A lysine on one of the target's helices sits among acidic side chains, with a mostly greasy stretch of strand nearby. This is the site on a BMC domain-containing protein from Anaeroplasma where our binder, an antibody Fv, is placed. Each complex here is a computer model, so every binding outcome is a prediction too.

Target: MEKIVLFSKESVDIDKIIDIELASDFGKYKRVIPAKWGVITILIYEEYYMRIESDLSVTIISDKRDSGTRVEVISAGGKKGMLAISAGAEKKAIMKVVDILKNEGFEVQED

Starting design: VH: QVQLQQPGAELVKPGASVKLSCKASGYISRYDLFHWVKQRPGHGLEWIGEIRPYNGRTNYNEKIQKKATLTADKSSSTAFMQLSSLTSEDSAVYYCARDHGGDYLDVWGAGTTVTVSS VL: DILLTQSPAILSVSPGERVSFSCRASQSVSASLHWYQQRTNGSPRLLIKYAMMLESGIPSRFSGSGSGTDFTLSINSVESEDIANYYCQQTFNLPYTFGSGTKLEIK

The two are predicted to dock like this:
Amino acid sequence: MEKIVLFSKESVDIDKIIDIELASDFGKYKRVIPAKWGVITILIYEEYYMRIESDLSVTIISDKRDSGTRVEVISAGGKKGMLAISAGAEKKAIMKVVDILKNEGFEVQED
Amino acid sequence: QVQLQQPGAELVKPGASVKLSCKASGYISRYDLFHWVKQRPGHGLEWIGEIRPYNGRTNYNEKIQKKATLTADKSSSTAFMQLSSLTSEDSAVYYCARDHGGDYLDVWGAGTTVTVSS
Amino acid sequence: DILLTQSPAILSVSPGERVSFSCRASQSVSASLHWYQQRTNGSPRLLIKYAMMLESGIPSRFSGSGSGTDFTLSINSVESEDIANYYCQQTFNLPYTFGSGTKLEIK
């Protein structure tokens, strides 16, 4: 499981940006949870990776507030059995999303 | 504060095309989208589509036929909608509206009334 | 396409009364539902975003609730300036769709 956290000072909804740029065909889940302080959006994408013959899931959790937007990008899945490649695939899947967000002005944060 | 300026009216002939403009005054960020919404007399609101000027990406309501083409000029903060092969069913008010990336329309233009008549 | 059904088509109430507008979605839209007001000869105006969040500059007598398929817009004490058509809009799935609208009238 790989996780990267990003932040932007702009209060922005990232789900449309991610959805348009990622273009997954296998599965998508979206949940929007409004609160007094802002909006939490959860996006889950599943994509088949031929190299590991398995689906990987990428979970994106957006915490949007007036003060800014914090995004967690989490990847898990893949068959770990006899192939050590699944850890590299998880990192690569996360970095697709991370690169999209960095291009939109998000900065990676240390946890 | 963003304001959206639209021409008030367009009179066109059946079969012709018209290009509607929507000019934003004030700051337009890379996250902003322009939406277009149709309202026929005595009817509700119908979503036509959206465009993100930063990269030109569009989404259309596929059920409204390929009647509309959306473009944008980022340097002038202007969105355009071209309507082609006009019929009397295209007579309506056409609104543009700003989406600041949150998928809700927080600024609306005054609308352009398009009248298609011979 | 996600169909939004608003009922009733016309609400007629007295000044100062509480009124509620119903919007029902044909499938879950989570909280991606927004409410707009349109006065006669006017442009739509955003009231409520994401089912419950009041837009800046909108009077506090307006409120929203709901999630999934059933949504409600409420005015806790109707004023004459509230005479308008009210529309819900979902932005959960493309194409985005508007509800059929409810007209508010004052007796």

HC and LC mark the binder's heavy and light chains, each numbered sequentially, and residues without either label are the target's. The lysine is Lys16. Each step mutates the current lead, initially the starting design, and is judged against it.

## Step 1: HC position 50

HC E50G sharply decreases predicted affinity. HC Glu50, in CDR-H2, packs against Lys16 and forms a salt bridge with it. Glycine offers neither charge nor bulk, which probably explains the loss, and the variant has no reliable pose.

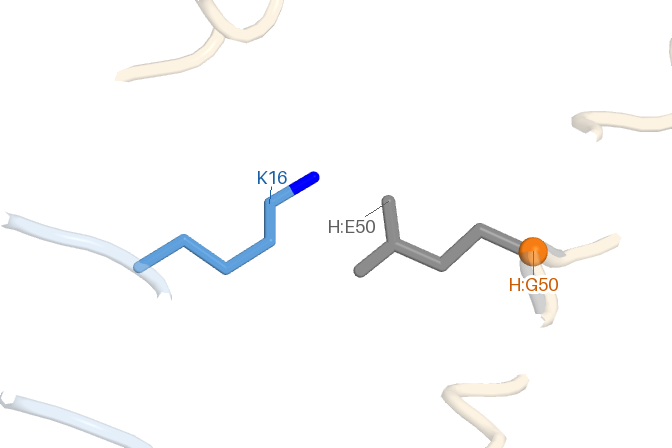
HC E50G near Lys16, overlaid on the earlier pose, with the old side chain in gray, the new in orange and the target in blue. These views use one predicted model apiece and draw its polar contacts as dashes; the discussion ignores those that don't recur across predictions.

## Step 2: HC position 52

With HC R52H, the modelled interaction gets much weaker. HC Arg52 reaches from CDR-H2 to a salt bridge with Glu104, on a target helix. Histidine is shorter and usually neutral, so it is unlikely to replace that link, and the model cannot place the variant with confidence.

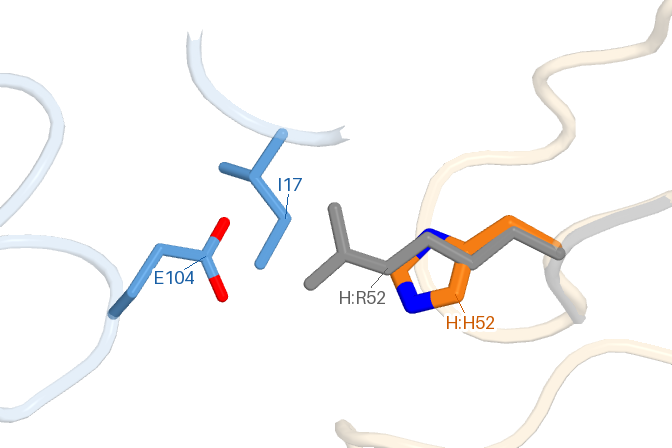
HC R52H overlaid on the earlier pose, beside Ile17 and Glu104.

## Step 3: HC 31 with LC 30 and 50

Together, HC Y31E, LC S30K and LC Y50E cause a large decrease in predicted affinity. HC Tyr31 lies against Glu10, Val12, Ile17 and Glu104, and hydrogen-bonds to the Glu104 backbone. LC Ser30 bonds to the Val32 backbone, while LC Tyr50 rests on Val32 and bonds to Asp13.

Glutamates may be repelled by these acidic neighbours, but the pose is uncertain and no single mutation can be blamed.

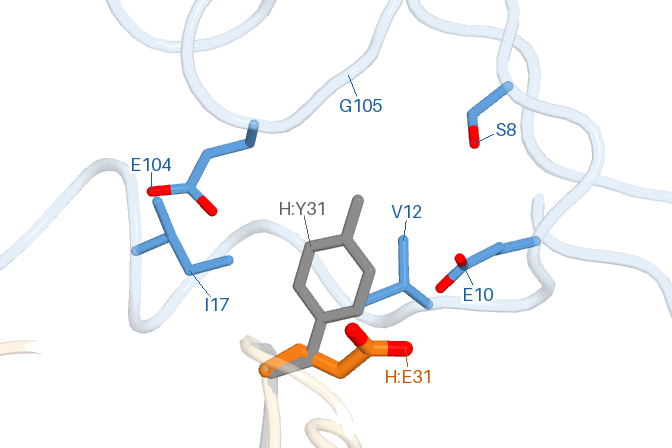
HC Y31E overlaid on the earlier pose, among Glu10, Val12, Ile17 and Glu104.

## Step 4: HC 31 and 102 with LC 50

The modelled interaction gets weaker when HC Y31N, HC G102N and LC Y50L are combined. The same tyrosines lose their rings, and HC Gly102, which only grazes Asp13, gains a side chain. Lost aromatic contact is a plausible cause, though no dependable pose emerges and the effects cannot be separated.

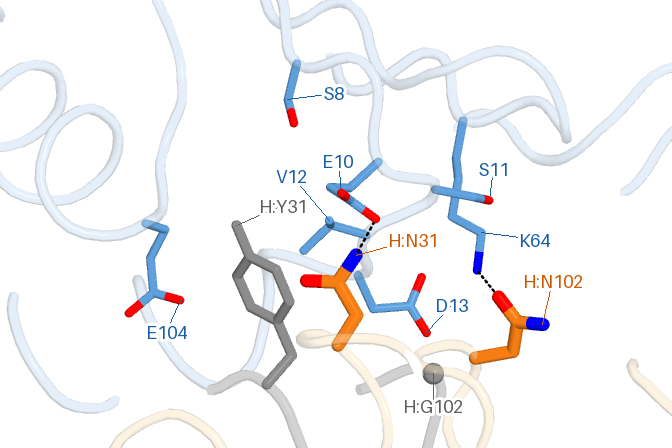
HC Y31N and HC G102N, with Glu10, Val12, Asp13, Lys64 and Glu104.

## Step 5: LC position 53

Predicted affinity decreases steeply with LC M53E. In CDR-L2, LC Met53 lies across Pro34, Gly38 and Val39, a nonpolar patch that suits its flexible, oily chain. The variant's placement is unreliable, but burying a carboxylate here would likely be costly.

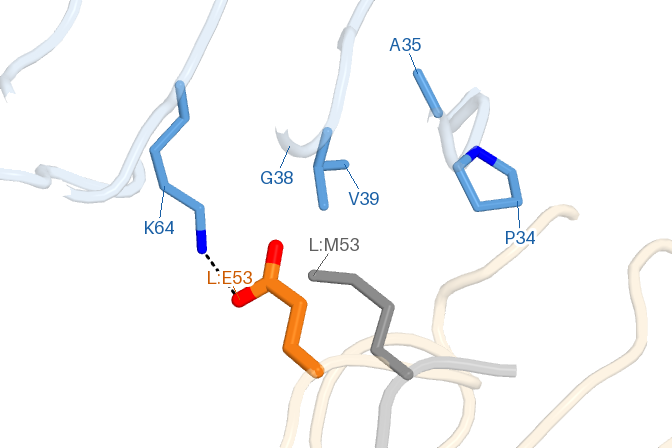
LC M53E beside Pro34, Gly38 and Val39.

## Step 6: LC position 30

LC S30F makes the modelled interaction far weaker. The hydroxyl of LC Ser30, in CDR-L1, hydrogen-bonds to the strand backbone at Val32. Phenylalanine cannot make that bond and may crowd the strand, although the model settles on no clear arrangement.

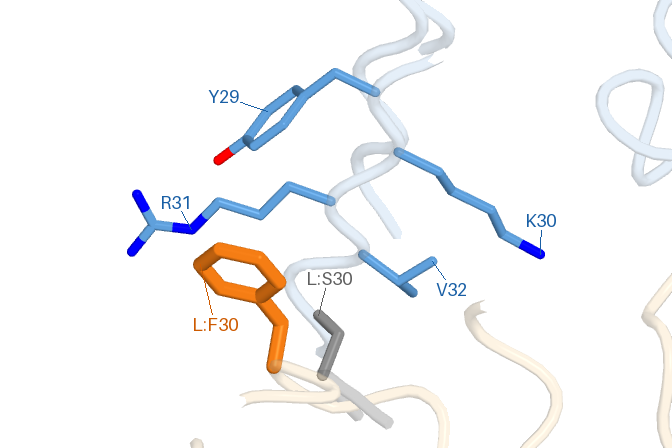
LC S30F next to Lys30, Arg31 and Val32.

## Step 7: HC position 50

HC E50P greatly decreases predicted affinity. Like glycine, proline cannot form the salt bridge to Lys16, and it leaves the pose in doubt. Since these residues are opposites in flexibility, the missing acidic side chain is the simplest shared explanation.

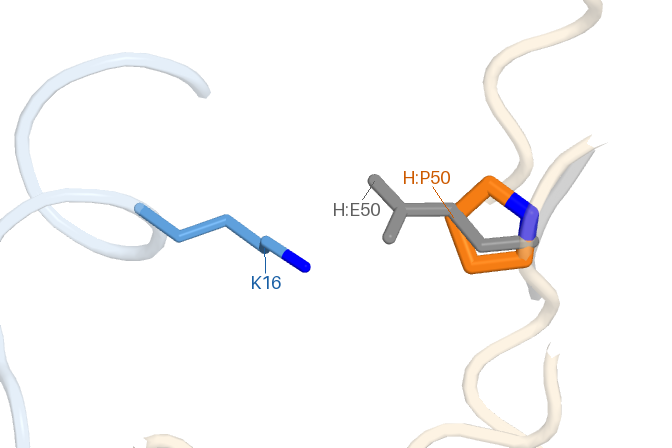
HC E50P and Lys16, with the variant overlaid on the earlier pose.

## Step 8: HC position 33

HC L33F increases predicted affinity and becomes the current lead. Leucine at this CDR-H1 position packs only against Lys16, whereas phenylalanine also reaches Ile17 and Ile20. The wider hydrophobic contact seems to outweigh the hydrogen bonds lost elsewhere, from HC Arg57 to the Ile20 backbone and from LC Tyr96 to Lys16.

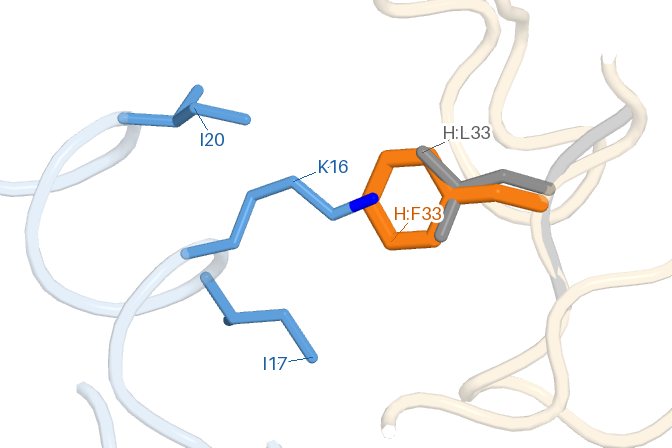
HC L33F with Lys16, Ile17 and Ile20.

## Step 9: HC position 52

A much weaker modelled interaction follows HC R52Y. In the current lead, HC Arg52 leans on Ile17 as well as pairing with Glu104. Tyrosine has bulk but no positive charge, and like histidine it yields no trustworthy pose. Both results suggest that the salt bridge matters.

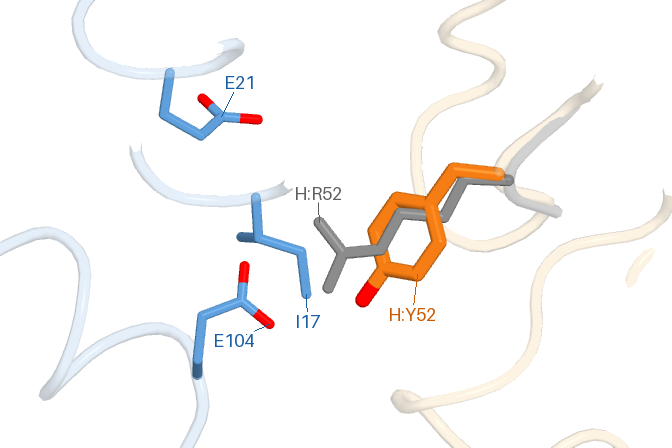
HC R52Y overlaid on the earlier pose, near Ile17, Glu21 and Glu104.

## Step 10: HC position 57

With HC R57Y, predicted affinity decreases. HC Arg57, in CDR-H2, packs against Ile20 and forms a salt bridge with Glu21. Tyrosine keeps the packing but gives up the charge pair, which is the likely cost.

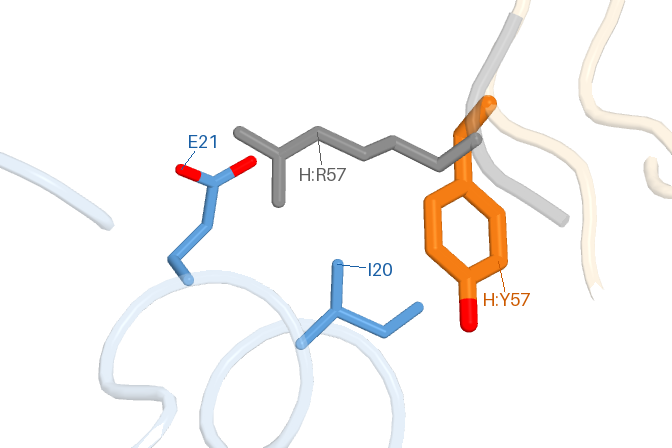
HC R57Y beside Ile20 and Glu21.

## Step 11: LC position 30

LC S30M leaves the modelled interaction much weaker. Methionine is more flexible than phenylalanine, yet it too gives an uncertain pose and lacks the hydroxyl that bonds to the Val32 backbone. A small polar side chain appears to fit best.

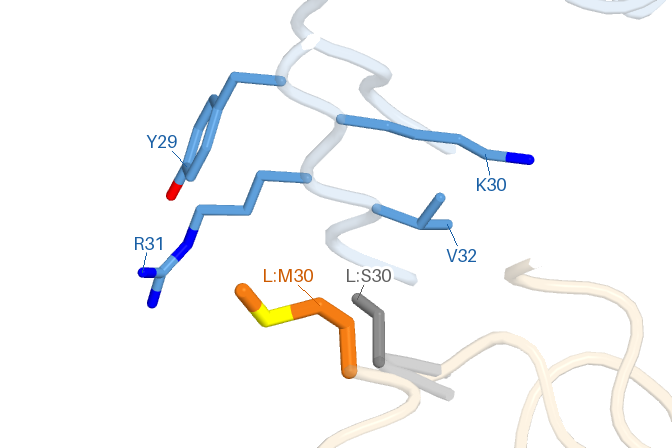
LC S30M alongside Lys30, Arg31 and Val32.

## Step 12: HC position 102

HC G102S brings a large increase in predicted affinity, and this variant takes over as the current lead. Glycine in this part of CDR-H3 merely brushes Asp13 and Lys64. Serine adds a hydrogen bond to Lys64, and elsewhere the backbone of LC Phe92 gains one to Lys30. The hydroxyl probably helps by reaching a partner while taking little room.

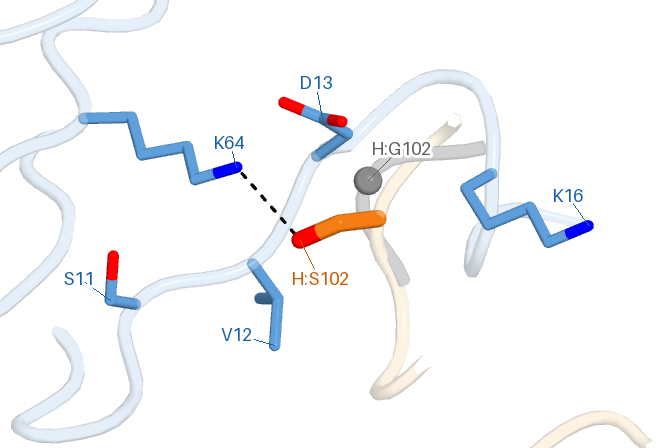
HC G102S with Asp13, Lys16 and Lys64.

## Step 13: LC position 91

Predicted affinity is essentially unchanged by LC T91P, so the current lead stays. Threonine and proline at this CDR-L3 position both make only glancing contact with Lys30. LC Ser30 picks up packing against Val32, with no evident benefit.

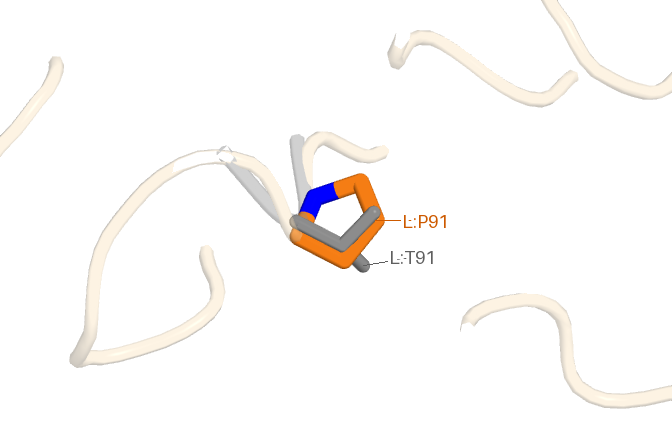
LC T91P, with no target residue close enough to be drawn.

## Step 14: HC position 31

The modelled interaction gets far weaker with HC Y31D, which isolates a CDR-H1 position previously changed only in combinations. Aspartate is too small to cover Glu10, Val12 and Ile17 as tyrosine does, and it would bring negative charge near Glu10 and Glu104. Either could contribute, but no convincing pose is available to check.

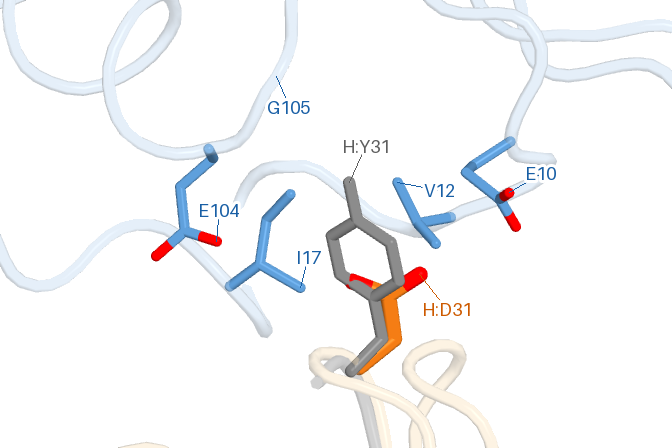
HC Y31D overlaid on the earlier pose, among Glu10, Val12, Ile17 and Glu104.

## Step 15: LC position 32

LC S32N decreases predicted affinity by a wide margin. Serine at this CDR-L1 position hardly meets Val32, while asparagine packs against it. The contacts alone do not explain the loss, although a polar amide may be a poor match for a hydrophobic valine.

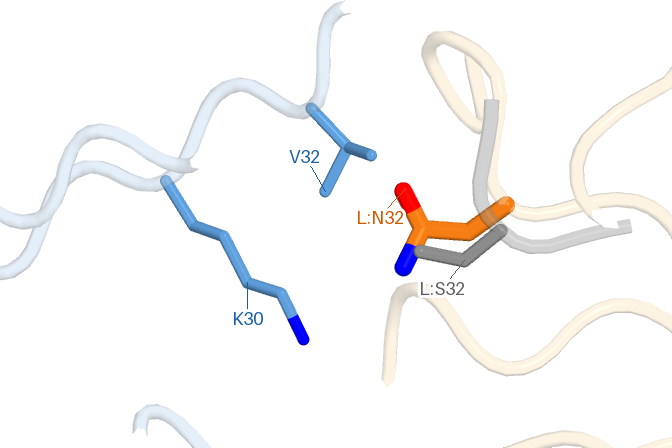
LC S32N near Lys30 and Val32.

## Step 16: HC 103 with LC 32 and 52

Combining HC D103H, LC S32L and LC M52I makes the modelled interaction stronger, and all three pass into the current lead. HC Asp103, in CDR-H3, sits close to the like charges of Asp13 and Asp15. Histidine keeps the backbone hydrogen bond to Asp13, adds a bond to Asp15, and packs against Asp13, Asp15 and Lys16.

LC Leu32 meets Val32 with a nonpolar side chain, and LC Ile52 preserves methionine's contact with Pro34. Meanwhile, LC Tyr50 shifts its packing from Val32 to Asp13. Reduced repulsion and better hydrophobic matching are both plausible, but neither is tested alone.

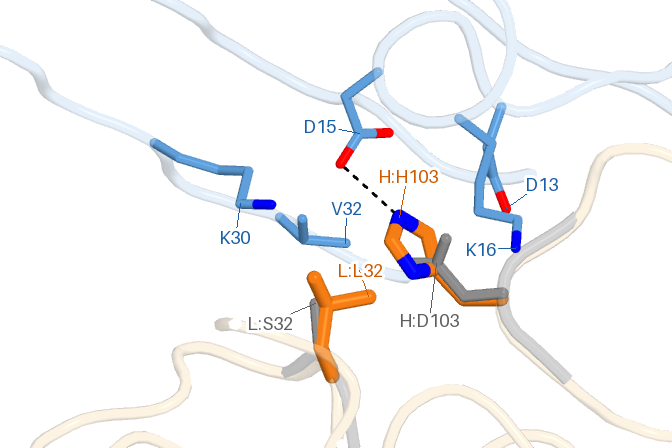
HC D103H and LC S32L, with Asp13, Asp15, Lys16 and Val32.

## Step 17: HC position 31

HC Y31W leaves predicted affinity about level and is not kept. Tryptophan still covers Glu10, Val12 and Ile17, and it trades the hydrogen bond to the Glu104 backbone for packing against that residue. Alongside the aspartate result, this suggests that a broad aromatic surface matters more than that particular bond.

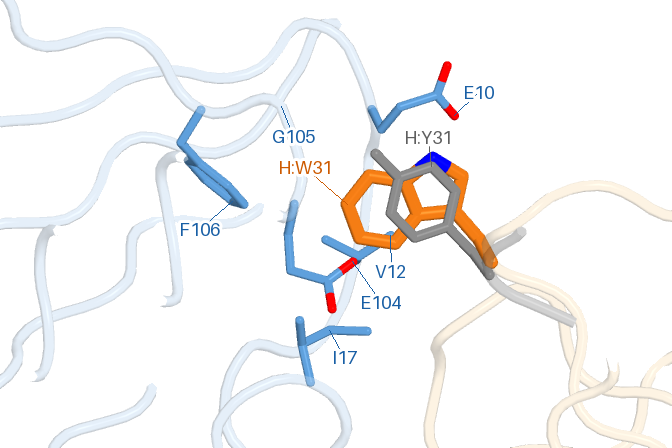
HC Y31W among Glu10, Val12, Ile17 and Glu104.

## The resulting design

The best design comes from step 16 and carries HC L33F, G102S and D103H with LC S32L and M52I. Its predicted affinity is far above that of the starting design, and its interface is modelled with confidence.

Final design: VH: QVQLQQPGAELVKPGASVKLSCKASGYISRYDFFHWVKQRPGHGLEWIGEIRPYNGRTNYNEKIQKKATLTADKSSSTAFMQLSSLTSEDSAVYYCARDHGSHYLDVWGAGTTVTVSS VL: DILLTQSPAILSVSPGERVSFSCRASQSVSALLHWYQQRTNGSPRLLIKYAIMLESGIPSRFSGSGSGTDFTLSINSVESEDIANYYCQQTFNLPYTFGSGTKLEIK

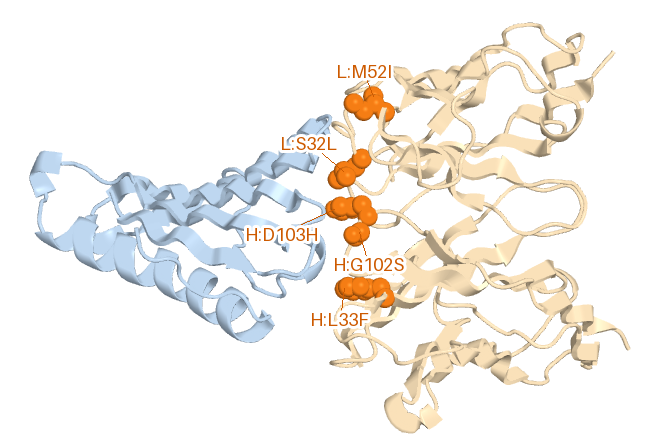
The whole final complex, with the target in pale blue, the binder in pale orange and side chains that differ from the start as orange spheres.

## What this target wants

The predictions favor matched charges along the helices. HC Glu50 and HC Asp99 pair with Lys16, and HC Arg52 pairs with Glu104. Arginine is also preferred to tyrosine at HC 57, although in the final model it contacts Asp19 and the Lys16 backbone instead of Glu21.

Aromatic rings are favored at HC 31, over Val12 and Ile17, and at HC 33, whose final contact is with Lys16. Serine suits LC 30, facing the Val32 backbone, and HC 102, reaching Lys64. Around Val32, Pro34 and Val39, the models favor the hydrophobic surface of LC Tyr50, Met53, Leu32 and Ile52. Those last two, like HC His103 beside Asp15, are supported only as a group.

The predictions argue against removing the charges at HC 50 and 52, placing acids at HC 31 or LC 53, and putting bulky hydrophobic residues at LC 30 or asparagine at LC 32.